# Edits to a minibinder against peptidoglycan-associated lipoprotein

The target, a peptidoglycan-associated lipoprotein from Alphaproteobacteria, is represented by this sequence: MEDMDTQESLDAASEASLIYFGYDRYDLSSDARTGLQAQASWLQAHSSVKVTVEGHCDERGTREYNLALGDRRANSVKNYLVALGIDPSRIHTVSYGKERPAVTGTGATSWSMNRRGYTRVN

The starting design is a minibinder of 66 residues: SAEELSKIFRKEVKKMSKNVLLNFASIVLDAVEEALEEGDNITDDKIGGYLKSDIEFLKKALEKYQ

The site joins two stretches of the target. One includes the loop residues E15 and A16, a strand bearing Y20, the adjoining F21 and G22, and a helix carrying D31 and A32. The other runs from a loop at V103 into a helix carrying T109, S112 and M113. Helix 1 of the binder faces the latter stretch, while helix 2 lies mainly against the former. All structures and effects on binding described here are computed, and none has been checked by experiment.

1. The edit F9->R in helix 1 gives a large predicted loss against the starting design. The phenylalanine rests against target T109 and M113, whereas the mutant cannot be placed reliably on the target. A charged, flexible side chain is probably a poor substitute for a ring beside methionine. The starting design remains the running best.

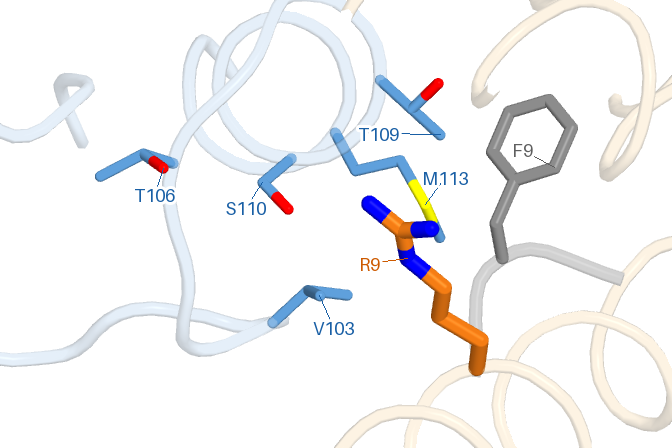
F9->R is shown with the old side chain in gray, the new one in orange, and target V103, T106, T109, S110 and M113 in blue. Only one of the repeated predictions is pictured each time, with dashes for its possible hydrogen bonds; the description keeps to bonds found in a majority of the models.

2. K46->E brings a predicted gain and is carried forward. Neither residue at this binder loop position keeps a steady contact with the target, so contacts do not explain the result. The charge reversal may act through longer-range electrostatics or the binder's own fold.

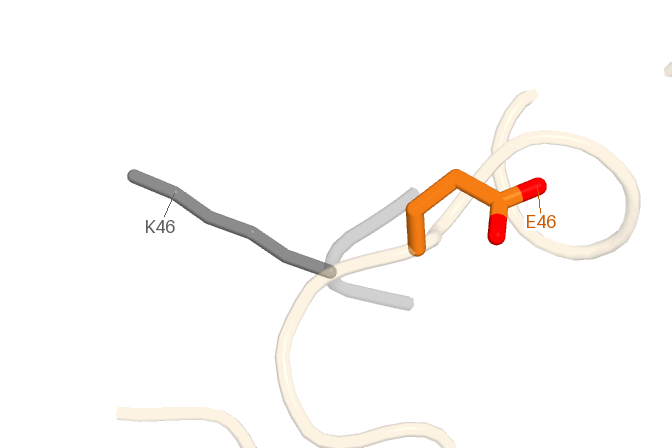
K46->E is shown, with no target residue near enough to be drawn.

3. Together, N19->E, V32->T and L51->A leave predicted binding about the same and are not kept. Binder residue 19 trades a hydrogen bond to target E15 and contact with T34 for contact with G35. Binder residues 32 and 51 lose marginal contacts with target A108 and T109, respectively. Binder Y50 settles against target A108, T109 and S112, while binder L5 leaves target G105 and binder I27 leaves target G22. These changes may offset one another.

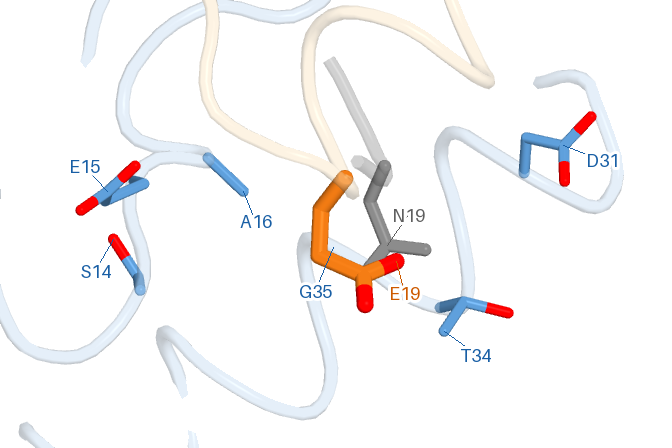
N19->E is shown with target S14, E15, A16, D31, T34 and G35.

4. The pair F24->V and L51->H produces a large predicted loss. Binder F24 spans both halves of the site, touching target Y20, S112 and M113, while binder L51 only grazes target T109. The mutant has no dependable modeled position. Valine is plausibly too short to bridge the site, although neither edit is tested alone.

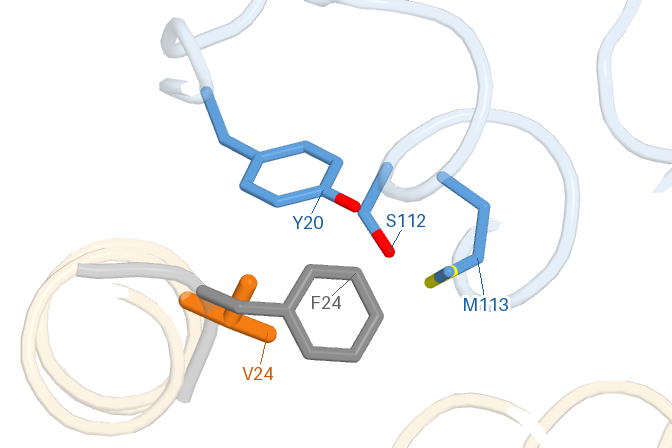
F24->V appears beside target Y20, S112 and M113.

5. With L22->M and D40->S, the outcome is a predicted loss. Methionine lies against target D31 just as leucine does, and binder loop residue 40 has no lasting target contact in either form. The contacts offer no explanation.

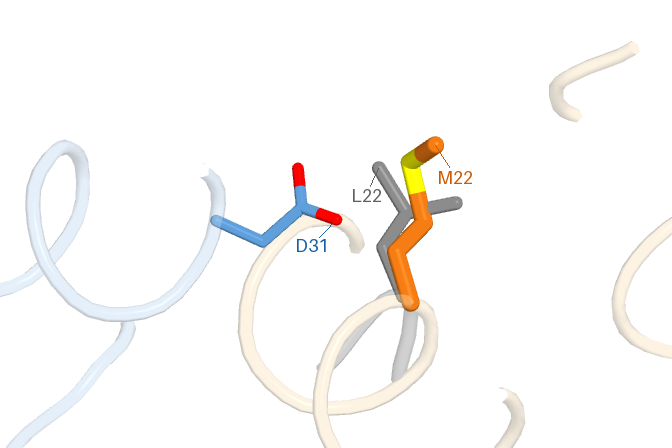
L22->M is shown next to target D31.

6. L5->V with L51->R yields a large predicted gain, and this mutant becomes the running best. Binder residue 5 moves from the target loop at G105 to the helix at T109 and S110. Binder I8 gains contact with target M113, and binder Y50 with target A108 and T109, while the new arginine makes no steady target contact. The shorter valine may let helix 1 seat more closely, but its contribution cannot be separated from that of the arginine.

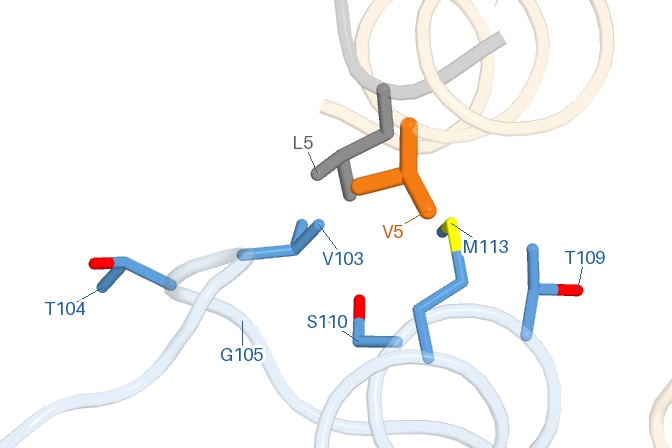
L5->V is drawn with target V103, T104, G105, T109, S110 and M113.

7. Combining E12->Y with N23->R leads to a large predicted loss. In the running best, binder E12 touches target M113. Binder N23 hydrogen-bonds to target S29 and the backbone of target Y20, and fits against Y20, D31 and A32. No reliable complex emerges for the mutant. Arginine is probably too long to reproduce the small amide's bonds, and the bulky tyrosine may add to the cost.

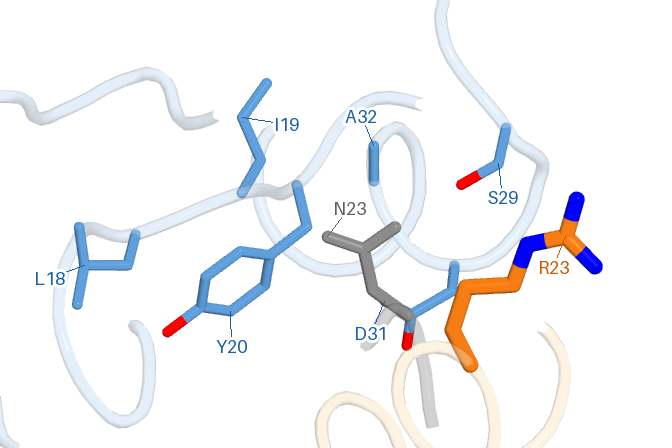
N23->R is shown among target L18, I19, Y20, S29, D31 and A32.

8. V5->A and S17->E are roughly neutral for predicted binding, so the running best stands. Alanine only brushes target T109 and S110, and binder I8 loses target M113. Binder residue 17 still touches target E15 but no longer bonds to its backbone. Binder N19 may compensate, since it gains hydrogen bonds to the target backbone at S14 and E15, along with contact at A16.

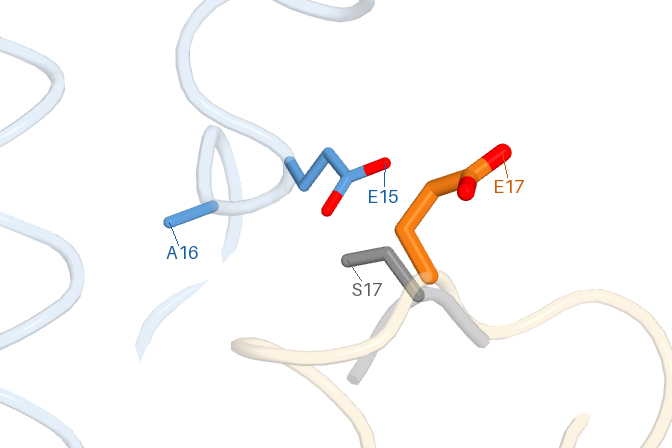
S17->E appears with target E15 and A16.

9. The edits E12->T, I27->T and Y50->F give a predicted gain, and all three enter the running best. Binder T12 retains contact with target M113, and binder F50 covers target A108, T109 and S112 as the tyrosine does, suggesting that the hydroxyl is dispensable. Binder T27 keeps target Y20 and F21 and adds G22. Compact threonine may fit this loop well, but the contacts change little and no single edit can be credited.

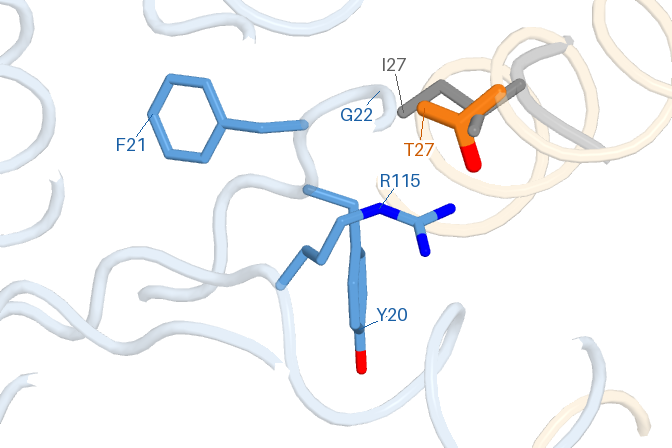
I27->T is shown with target Y20, F21, G22 and R115.

10. V5->L together with V20->Y results in a large predicted loss. Leucine merely skims the target at V103, T104, T106, T109 and S110, where valine sits firmly on the last two. The binder's new tyrosine forms hydrogen bonds with target E15 and S17 but gives up the contact with target Y20, and binder N19 loses target T34. The added polar bonds apparently fail to make up for the lost packing.

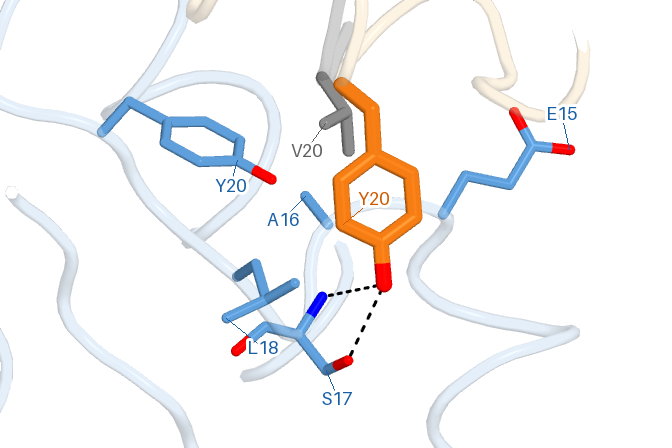
The binder edit V20->Y is drawn with target E15, A16, S17, L18 and Y20.

11. For A2->D, V5->E and T27->V, the result is a predicted loss. Binder residue 2 has no steady target contact before or after. Binder E5 hydrogen-bonds to target S110 and touches G107 and T109, but binder I8 and F9 both lose target M113. Binder V27 retains only target F21, and binder N19 shifts from target T34 to G35. Reduced burial of target M113 and Y20 is a plausible cause.

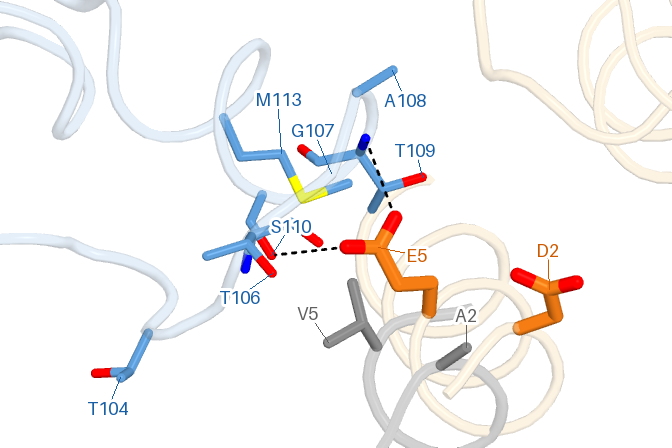
V5->E and A2->D are shown with target T104, T106 through S110, and M113.

12. A mutant carrying F9->N, S17->N and T27->V shows a large predicted loss. Binder N9 hardly reaches target T109 and loses M113. Its neighbors also come away, binder V5 from target T109 and S110, and binder I8 from target V103. Binder N17 keeps the backbone hydrogen bond to target E15 but not the side-chain one, binder V27 loses target G22, and binder N19 gains target G35. The loosening of helix 1 suggests that the missing ring matters, although the other edits may contribute.

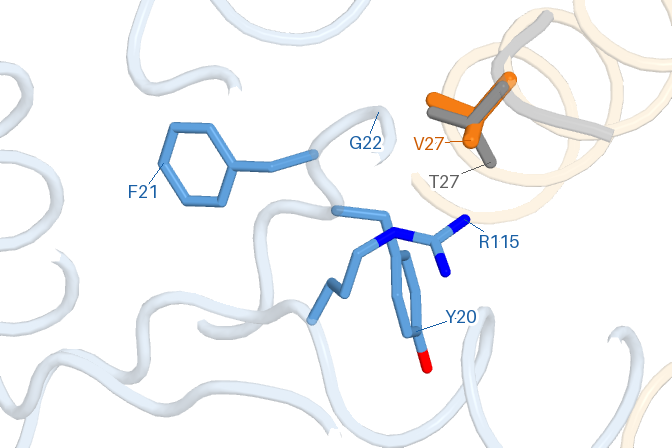
T27->V appears beside target Y20, F21, G22 and R115.

13. V5->N, V20->Q and L22->K jointly incur a large predicted loss. Binder N5 makes only glancing contacts around target T109 and S110. Binder Q20 stays against target E15 but exchanges target Y20 for A16, while binder K22 preserves the contact with target D31. Polar amides may pack less well than the two valines, and any attraction between lysine and aspartate appears insufficient to compensate.

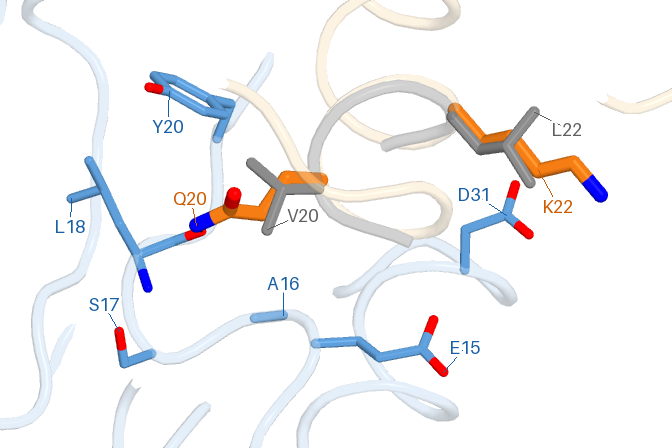
V20->Q and L22->K are drawn with target E15 through L18, Y20 and D31.

14. On its own, F9->N causes a large predicted loss. Without the ring that lies on target T109 and M113, the binder has no well-defined place on the target. This edit could therefore suffice to explain mutant 12. Since arginine fares similarly, the position seems to need a large nonpolar surface.

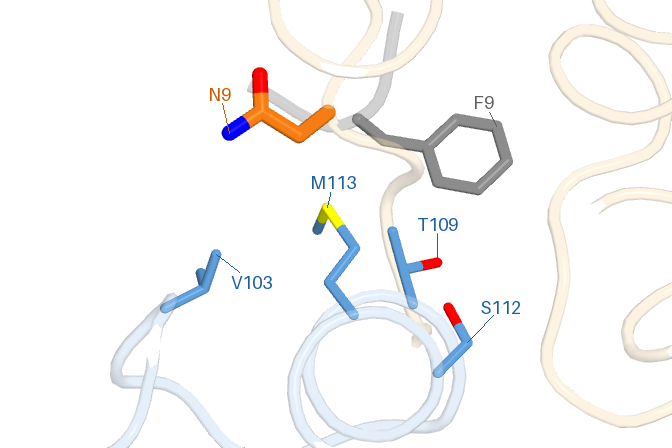
F9->N is overlaid on the earlier design's pose, with target V103, T109, S112 and M113.

15. K18->Q makes no appreciable difference to predicted binding and is not retained. Both side chains only graze target E15, which suggests that the lysine's charge contributes little despite the nearby glutamate.

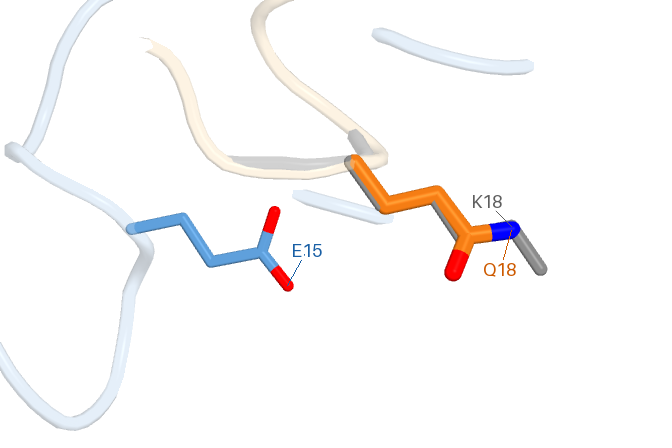
K18->Q is shown next to target E15.

16. Introducing I8->V, M16->T and V20->Q brings a large predicted loss. In the running best, binder I8 contacts target V103 and M113, binder M16 and V20 both meet target Y20, and V20 also touches target E15. The mutant's placement is too uncertain to assign contacts. Each edit shortens a nonpolar side chain or adds polarity, so together they probably weaken packing on both halves of the site.

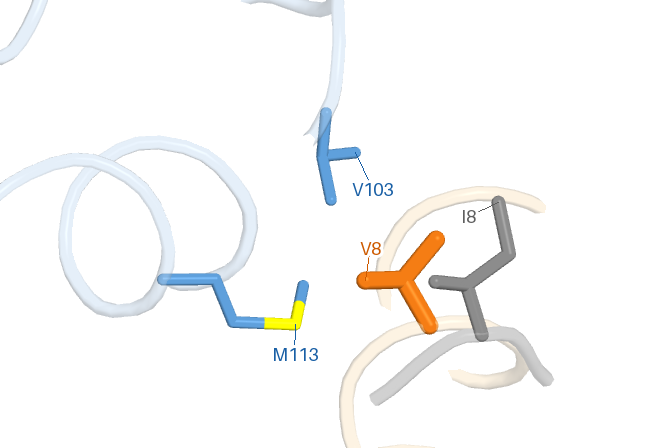
I8->V is laid onto the earlier design's pose beside target V103 and M113.

17. S17->N, F24->A and F50->R amount to a large predicted loss. They replace the serine that bonds to target E15, the ring spanning target Y20, S112 and M113, and the ring covering target A108, T109 and S112. No convincing bound arrangement is found. Removing two aromatic surfaces is the likely cause, consistent with mutant 4, but the individual costs are unknown.

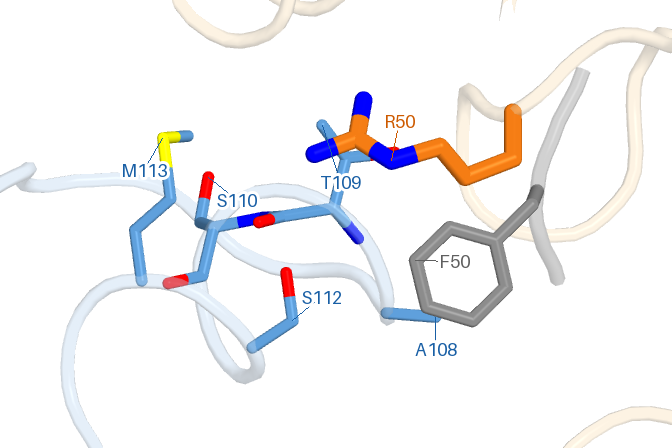
F50->R is superimposed on the earlier design's pose, with target A108, T109, S110, S112 and M113.

18. From V20->S, L22->A and N23->R comes a large predicted loss. The original side chains form a patch of helix 2 against target E15, Y20, S29, D31 and A32, and the mutant cannot be positioned with confidence. As in mutant 7, arginine may disrupt the asparagine's hydrogen bonds, here with two smaller neighbors also offering less surface for packing.

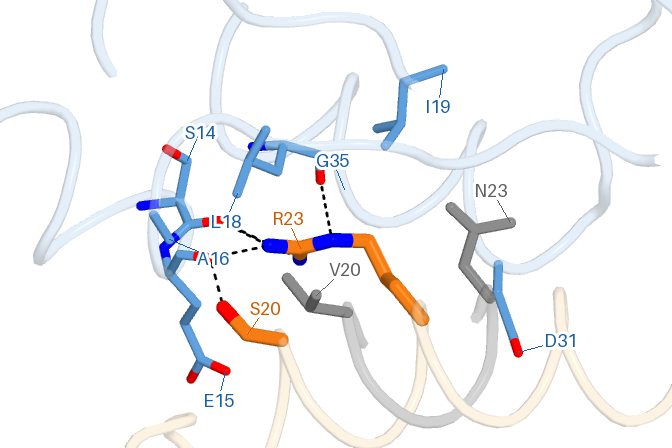
N23->R and V20->S are shown with target S14, E15, A16, L18, I19, D31 and G35.

The best design overall is mutant 9, which carries L5->V, E12->T, I27->T, K46->E, Y50->F and L51->R. It shows a large predicted gain over the start and has a confidently modeled interface. Its sequence is: SAEEVSKIFRKTVKKMSKNVLLNFASTVLDAVEEALEEGDNITDDEIGGFRKSDIEFLKKALEKYQ

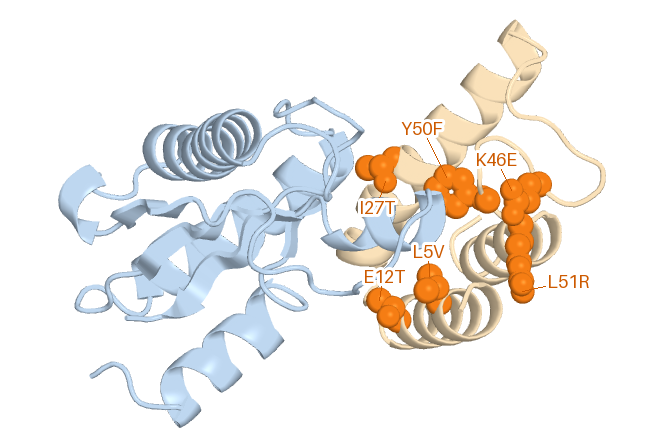
The whole final complex is shown with the target in pale blue, the binder in pale orange, and side chains that differ from the start as orange spheres.

The predictions favor a binder that covers target Y20 and M113 with nonpolar side chains. The clearest case is binder F9, on target T109 and M113, where both single replacements give large predicted losses. Combined edits also support binder F24 as a bridge across the site, I8, M16 and V20 as the surrounding packing, and an aromatic residue at position 50 against the target helix. Compact side chains are favored nearby, with valine at binder position 5 and threonine at 12 and 27.

Among polar contacts, the predictions favor keeping binder N23, which bonds to target S29 and the Y20 backbone, while binder positions 17 to 19 appear more tolerant. They also favor glutamate at binder position 46, for reasons the contacts do not reveal. They disfavor small or charged replacements for the interface phenylalanines, as well as mutants with arginine at binder position 23 or a polar or bulky residue at position 20. In these models, extra hydrogen bonds are a poor trade when they come with lost packing on target Y20.